A leucine on the side of a helix sat at the heart of this binding site, surrounded by residues from a nanobody's framework and loops. It belonged to the target, the flagellar protein FliS from Cellvibrionaceae. Every structure and binding effect described here was predicted by computation, not measured.

Target sequence: MGVQQTQAAVSMAKAGDDISPHQVISLLLEGALERIHQAKRSLENSDQENFDLLVLKTIGILNGLRASLNFEQGGEIATNLDALYDYVAAQLQTAPDEDKLVEASALLSQVKSGWDGIAPSAN

Starting nanobody: EVQLVESGGGQVETGGSLRLSCQASGSDVSSATFAWFRQRPGKEREFVATIVPVSFITTYGSSVKGRFTISRDNAKSTVYLQMNSLKPEDTAVYYCYATFSSSDSWGQGTQVTVSS

Backbone model:
């Protein structure tokens, strides 16, 4: 699932189409993971401009995910997700190497797996 | 979406200083990550500096570290780039960049020319 598909789905949700808030969060997580993957490839290919932009875009998505947290309903889970998103963003800002990108991908993959396992109507 | 307008470019002698401003408007300005990029003649656009929201942690490109300082004033919706000890190699168009969630924006650019 690519960056274009994620951007299209978020635009559809903003237009009031049949995309649930649960699906919007899932696609933002997927979009962040895809940008981290592309950043890794850019680093391997010595494409510094694209690498820097992809890292900044990933941080932007993380800030959006943090802004989407419902602390009143989510309690400790929302607090822990906020801290995790903050940690990942900080690691990516400080000149990330491959190890930091792999860690970021692993952490966000775990969040996405847990998020996708929750039925939208149950929440 | 954030709209960005740069100002403060111009000509300056080697060793001089300039302060670039980036006026931001629109929704989510205080939540955005801001950055400066530059494009030197005949070169690809390159990263200069970034500042995150809330904590205001900054990161710099290696060629400008120690000479340039990025800052932000959320009350004025403005991001600054203080450029000191300027060199001819700093001659470029400087672009402001902002990103939040799935959106990003570029300014129009402002020319900085450092004469020998």

Residues are numbered sequentially along each chain, without an antibody scheme. That leucine, Leu56, initially met the binder's Phe37, Thr50 and Tyr97. Around it, CDR1 reached target Asn63, CDR2 reached target Gln93, and CDR3 lay across target Gly60 and Gly64. Each mutant was built from the running best and compared with it.

## Mutant 1: Ser102Phe

Ser102, in the binder's CDR3, only grazed target Leu28. Changing it to phenylalanine was predicted to be advantageous, and this mutant became the running best. The ring packed against target Thr6, Leu27, Leu28, Gly31 and Ile61, probably filling a largely nonpolar hollow between helices that serine had left open.

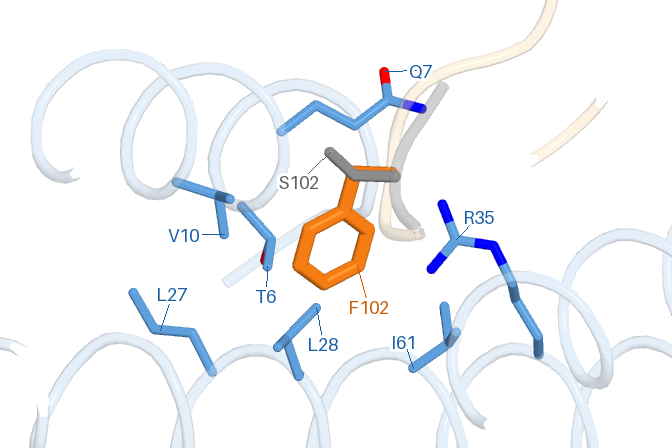
Ser102Phe, with the old side chain in gray, the new one in orange, and target residues including Thr6, Leu27, Leu28 and Ile61 in blue. In every panel, a dashed line is a polar contact in that particular model; a bond that most other predictions lack is treated as absent in the text.

## Mutant 2: Ser101Ala

Next door, the backbone of Ser101 formed a hydrogen bond with that of target Gly60. Ser101Ala was predicted to be damaging. The bond survived, but binder Phe100 lost its packing against target Asn63, Gly64 and Ala67, suggesting that the serine hydroxyl helped shape the loop.

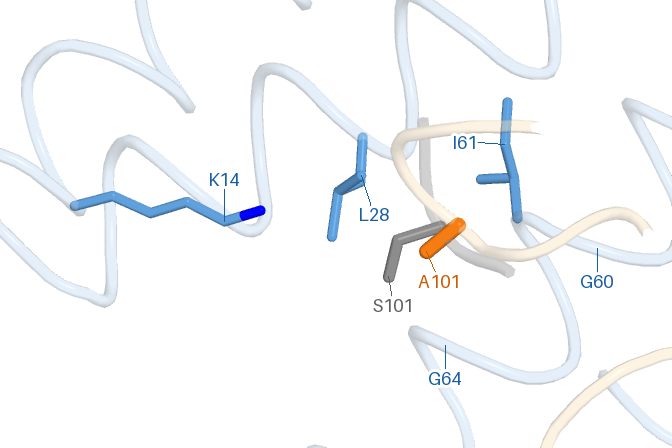
Ser101Ala beside target Gly60, Ile61 and Gly64.

## Mutant 3: Ser31Thr and Ser101Thr

Two serines became threonines: Ser31 in CDR1, which brushed target Asn63, and Ser101, the partner of target Gly60. The pair came out as damaging in the prediction. Thr31 found no lasting contact. Thr101 met target Leu28 and Gly64 but lost the backbone bond, and binder Phe100 lost some packing. Even with a hydroxyl, a branched residue may have fitted poorly here.

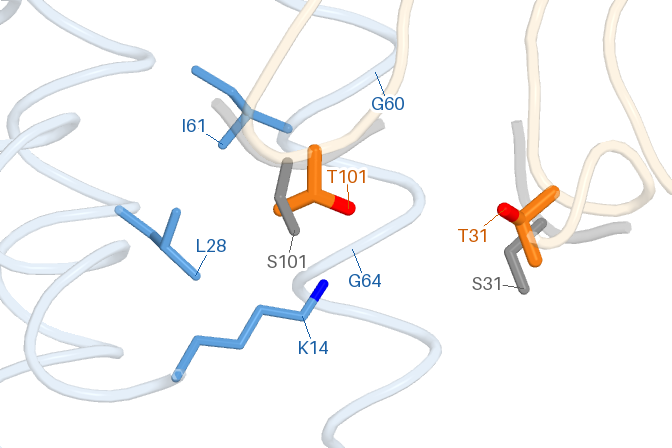
Ser101Thr and Ser31Thr, with target Leu28, Gly60 and Gly64.

## Mutant 4: Ala35Ile and Thr50Met

Ala35Ile in CDR1 and Thr50Met in CDR2 enlarged two residues facing target Leu56, which the alanine skimmed and the threonine rested against. The predicted effect was severely damaging. No reliable binding arrangement emerged, so crowding around the leucine was only a possible explanation.

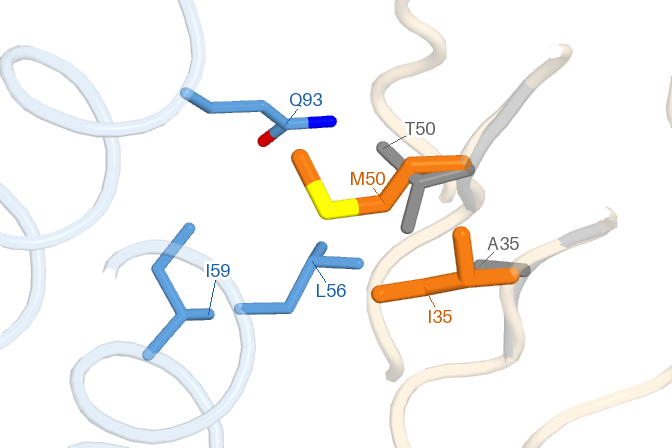
Thr50Met and Ala35Ile overlaid on the earlier pose, with target Leu56, Ile59 and Gln93.

## Mutant 5: Phe102Val

Phe102Val removed the CDR3 ring from among target Leu27, Leu28 and Ile61, a change predicted to be damaging. Valine instead touched target Gln7 and Val10, with a backbone hydrogen bond to Gln7, while binder Ser101 gained one to target Ile61. These apparently could not replace the ring's deeper packing.

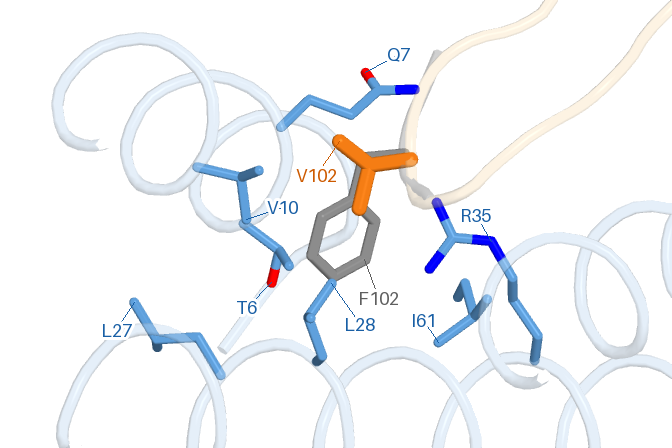
Phe102Val among target Gln7, Val10, Leu28 and Ile61.

## Mutant 6: Thr99Gln and Asp104Gly

In CDR3, Thr99 lightly touched target Leu56, Lys57 and Gly60, and Asp104 formed a salt bridge with that lysine. Together, Thr99Gln and Asp104Gly were predicted to be highly damaging. The binder could not be placed with confidence. A lost charge pair, a looser loop or glutamine's length could each have contributed.

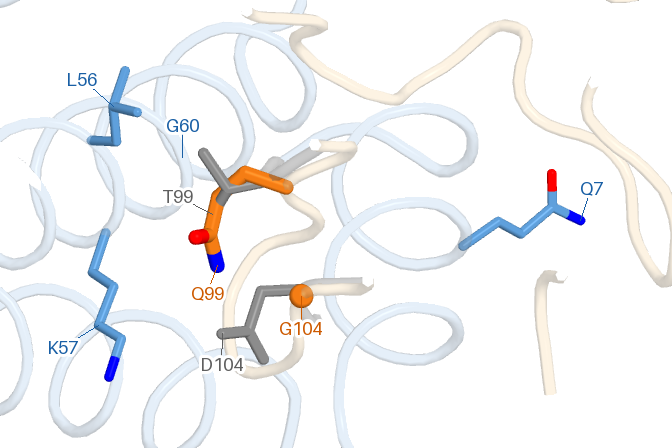
Thr99Gln and Asp104Gly near target Leu56, Lys57 and Gly60.

## Mutant 7: Asp28Ser and Thr99Asn

Asp28Ser altered a CDR1 residue then lacking a steady partner, while Thr99Asn altered the light contact with target Leu56, Lys57 and Gly60. The prediction rated the combination damaging. Ser28 stayed unengaged and Asn99 skimmed much the same surface, so the contacts did not explain the result.

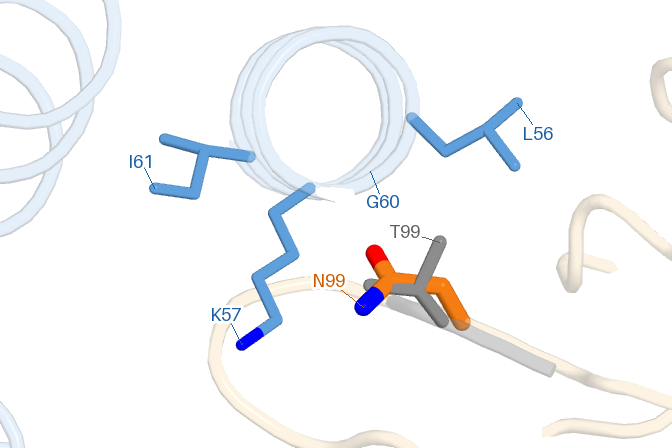
Thr99Asn beside target Leu56, Lys57, Gly60 and Ile61.

## Mutant 8: Val52Arg and Phe102Ile

Val52 in CDR2 grazed target Ile59 and Gln93, and Phe102 occupied the hollow by target Leu28. Combining Val52Arg with Phe102Ile was predicted to be damaging. Arg52 formed a salt bridge with target Asp86 and a hydrogen bond to Gln93, but approached the target's positive Arg66. Ile102 packed only against target Thr6, Gln7 and Val10. Either repulsion or the vacated hollow may have outweighed the gains.

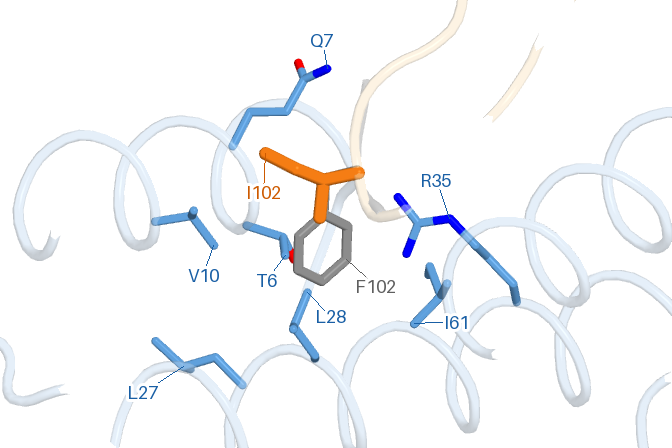
Phe102Ile among target Thr6, Gln7, Val10 and Leu28.

## Mutant 9: Pro53Ser and Ser101Val

Pro53Ser replaced a CDR2 proline lying against target Asn63, and Ser101Val replaced the partner of target Gly60. The computed outcome was strongly damaging. Ser53 hydrogen-bonded to Asn63, but Val101 lost the backbone bond and binder Phe100 slipped off target Asn63 and Gly64. Either loop may have lost its preferred shape.

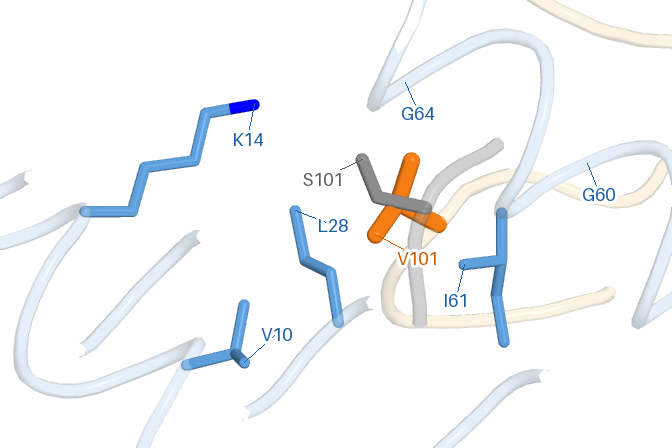
Ser101Val near target Leu28, Gly60 and Gly64.

## Mutant 10: Thr50Ile

Thr50, the CDR2 residue against target Leu56, became isoleucine. This change alone was predicted to be severely damaging, and it left no trustworthy model of the complex. A leucine neighbor might seem to invite more hydrophobic bulk, but the position probably needed threonine's small size or its hydroxyl.

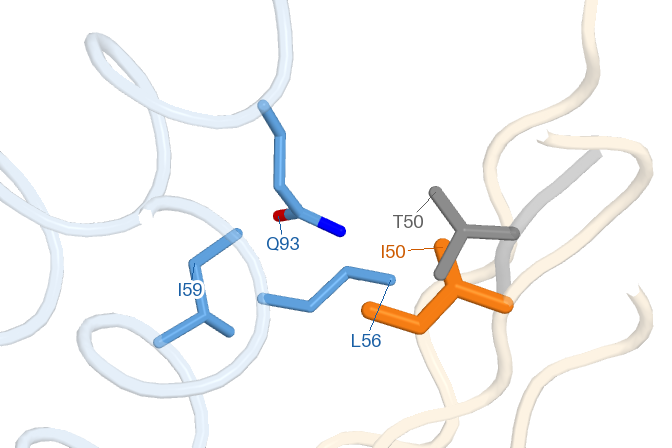
Thr50Ile beside target Leu56, Ile59 and Gln93.

## Mutant 11: Ser31Leu and Ser101Leu

Leucines replaced Ser31, at the edge of target Asn63, and Ser101, bonded to target Gly60. The mutant was predicted to be highly damaging. Leu31 had no stable partner. Leu101 lay against target Gly64 without the backbone bond, and binder Phe100 again lost packing. A bulky residue at 101 plausibly pushed the loop off the helix.

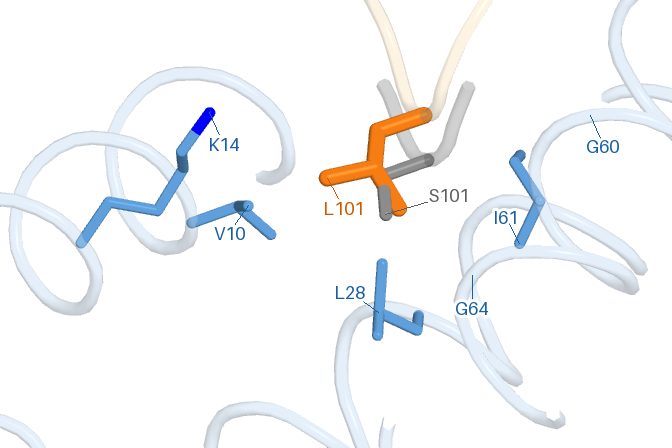
Ser101Leu near target Gly60, Ile61 and Gly64.

## Mutant 12: Phe100Tyr and Phe102Thr

Phe100 covered target Asn63, Gly64 and Ala67, while Phe102 reached between the helices. Changing them to tyrosine and threonine, respectively, had a strongly damaging predicted effect. Tyr100 kept Gly64 and Ala67, but Thr102 scarcely reached target Leu28 and Ile61. Losing the ring at 102 was a likely cause, though tyrosine's share could not be separated.

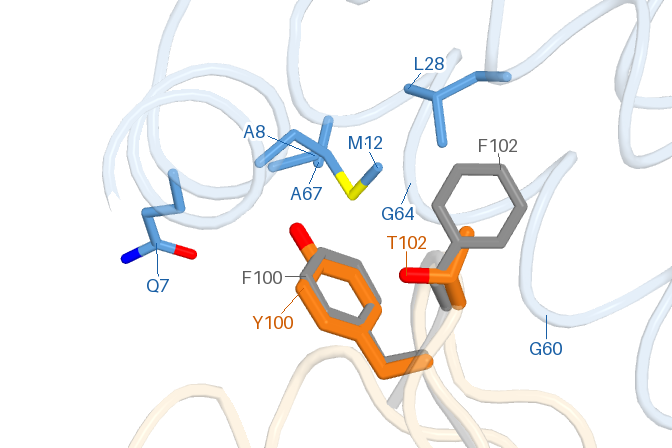
Phe102Thr and Phe100Tyr with target Leu28, Gly64 and Ala67.

## Mutant 13: Ser31Leu and Ile57Ser

Ser31Leu, near target Asn63, was now paired with Ile57Ser in CDR2, where isoleucine had packed against target Gln93 and bonded to it through the backbone. This pairing was predicted to be advantageous, and both changes entered the running best. Leu31 brushed target Asn63 and Ala67, while Ser57 kept the hydrogen bond without the packing. Serine may have suited the polar glutamine better, but the contacts offered no clear explanation.

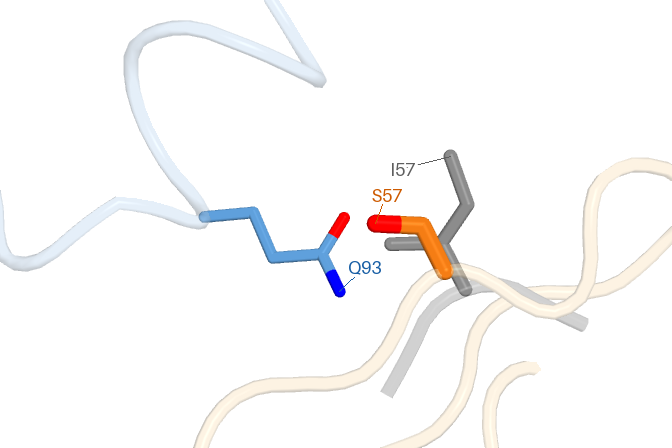
Ile57Ser beside target Gln93.

## Mutant 14: Phe100Pro and Asp104Ile

Phe100Pro took away the CDR3 ring over target Gly64, and Asp104Ile removed the charge facing target Lys57. In the prediction, the pair was severely damaging, with no dependable placement of the binder. Lost packing, a broken salt bridge and proline's backbone constraints were all plausible causes.

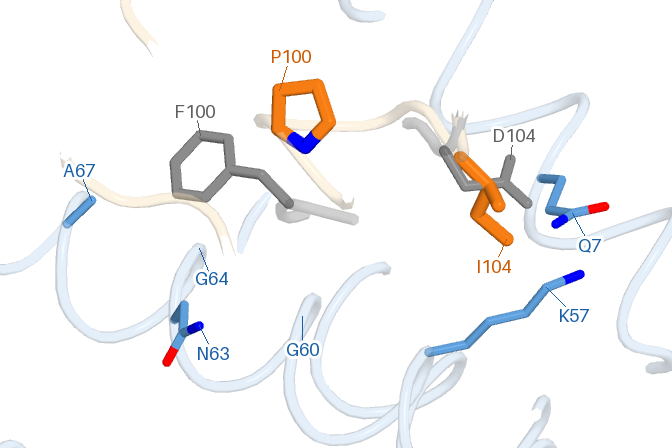
Phe100Pro and Asp104Ile overlaid on the earlier pose, with target Lys57, Asn63, Gly64 and Ala67.

## Mutant 15: Thr33Arg and Thr58Asn

Thr33 in CDR1 hydrogen-bonded to target Asn63, whereas Thr58 in CDR2 hardly met target Gln93. Thr33Arg with Thr58Asn was predicted to be highly damaging. The binding geometry became uncertain. Arginine may have been too long for the space, although neither change was tested alone.

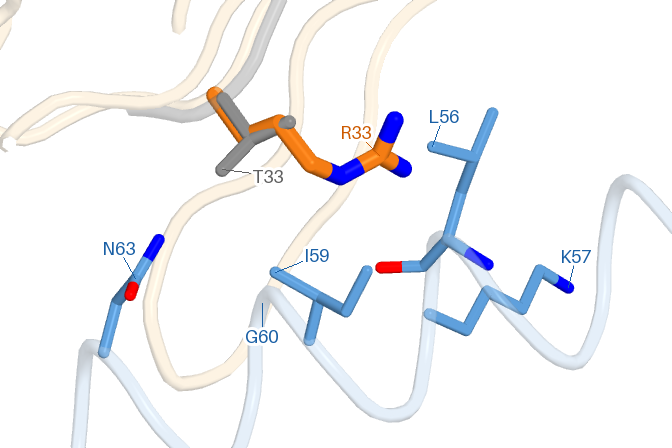
Thr33Arg overlaid on the earlier pose, with target Leu56, Ile59 and Asn63.

## Mutant 16: Thr59Ile and Thr99Asp

Thr59Ile removed a CDR2 hydroxyl from a residue bonded to both the backbone and side chain of target Gln93. Thr99Asp put a charge where threonine had skimmed target Leu56, Lys57 and Gly60. The predicted result was strongly damaging, and no convincing complex formed in the model. Broken hydrogen bonds or a partly buried carboxylate could have been responsible.

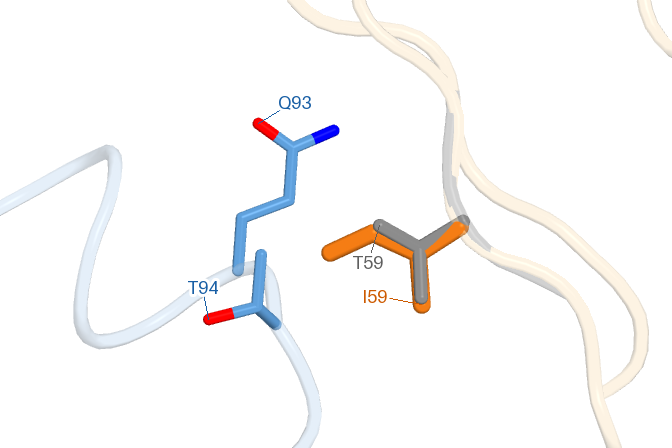
Thr59Ile beside target Gln93 and Thr94.

## Mutant 17: Thr58Leu and Phe102Tyr

Thr58Leu changed a marginal contact with target Gln93, and Phe102Tyr added a hydroxyl to the ring in the hollow. Together they were predicted to be damaging. Tyr102 hydrogen-bonded to the backbone of target Leu27 and Gly31 but no longer packed against Val10 or Leu27. Those bonds may not have repaid the cost of stripping water from the hydroxyl, though binder Leu58, still only grazing Gln93, could also have mattered.

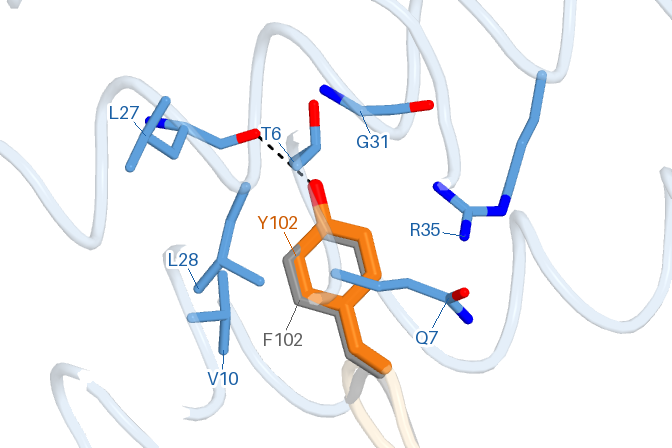
Phe102Tyr among target Val10, Leu27, Leu28 and Gly31.

## Mutant 18: Val52Asn and Val54Phe

In CDR2, Val52 lightly touched target Ile59 and Gln93, and Val54 had no consistent contact. Val52Asn with Val54Phe was predicted to be advantageous and became the running best. Asn52 remained peripheral, while Phe54 packed against target Asn63 and Arg66. Binder Leu31 also gained a backbone hydrogen bond to Asn63. Aromatic rings often sit well against arginine, which could explain the gain, but the two changes were not separated.

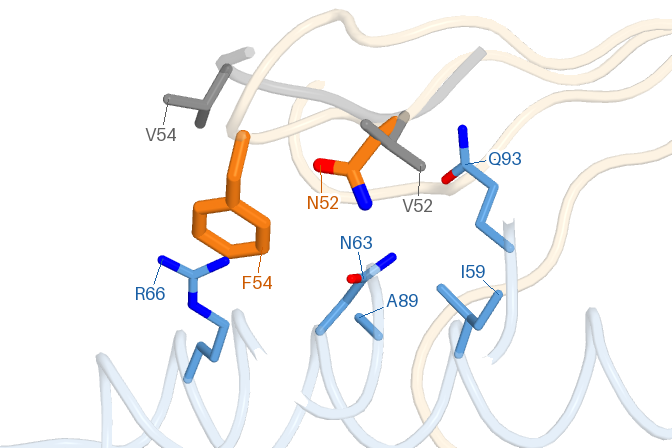
Val52Asn and Val54Phe with target Ile59, Asn63, Arg66 and Gln93.

## Mutant 19: Thr33Phe

Thr33Phe exchanged the CDR1 hydroxyl bonded to target Asn63 for a large ring. It was predicted to be severely damaging, leaving the binder without a credible position. Like the earlier arginine mutant, it suggested that this spot called for a small hydrogen-bonding residue.

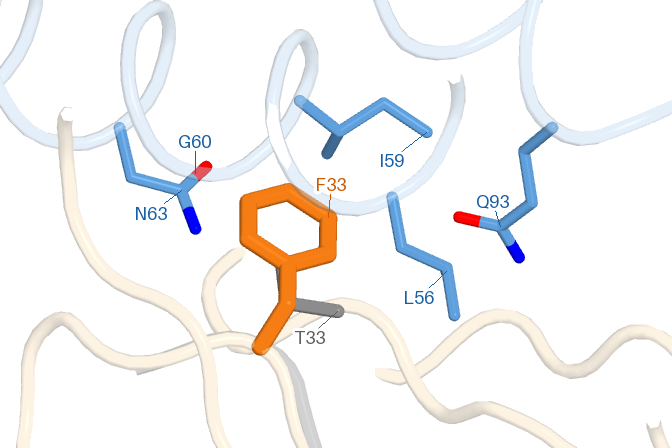
Thr33Phe overlaid on the earlier pose, with target Leu56, Ile59 and Asn63.

## What the predictions favored

The overall best was mutant 18, carrying Ser31Leu, Val52Asn, Val54Phe, Ile57Ser and Ser102Phe. It was predicted to be far better than the start, with a confidently modelled interface.

Final nanobody: EVQLVESGGGQVETGGSLRLSCQASGSDVSLATFAWFRQRPGKEREFVATINPFSFSTTYGSSVKGRFTISRDNAKSTVYLQMNSLKPEDTAVYYCYATFSFSDSWGQGTQVTVSS

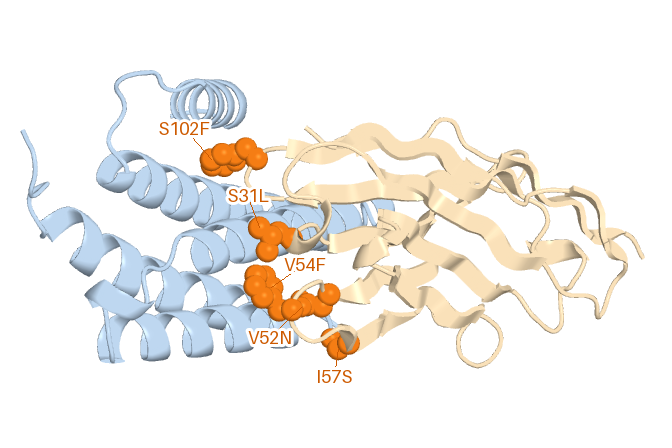
The final complex, with the target in pale blue, the binder in pale orange and the changed side chains as orange spheres.

In CDR3, the predictions favored phenylalanine at 102, in the hollow lined by target Leu27, Leu28 and Ile61. Beside it they favored serine at 101, with its backbone bonded to target Gly60; every mutant that replaced it also disturbed binder Phe100. The best designs kept that ring over target Gly64 and kept Asp104 paired with target Lys57, though neither was changed alone.

Elsewhere, the predictions favored small, hydroxyl-bearing residues: binder Thr33 at target Asn63, Thr50 at target Leu56 and, on evidence from paired changes, Ser57 and Thr59 at target Gln93. There was room for a ring at binder position 54, beside target Arg66. The binder's Phe37, Phe47, Tyr97 and Trp106 covered the patch around target Leu53 and Leu56, and its Arg45 paired with target Glu49, but none was varied.

The changes to avoid, by these predictions, were added bulk at binder positions 33, 50 and 101, loss of the hydroxyl at 101, and a smaller or more polar residue at 102.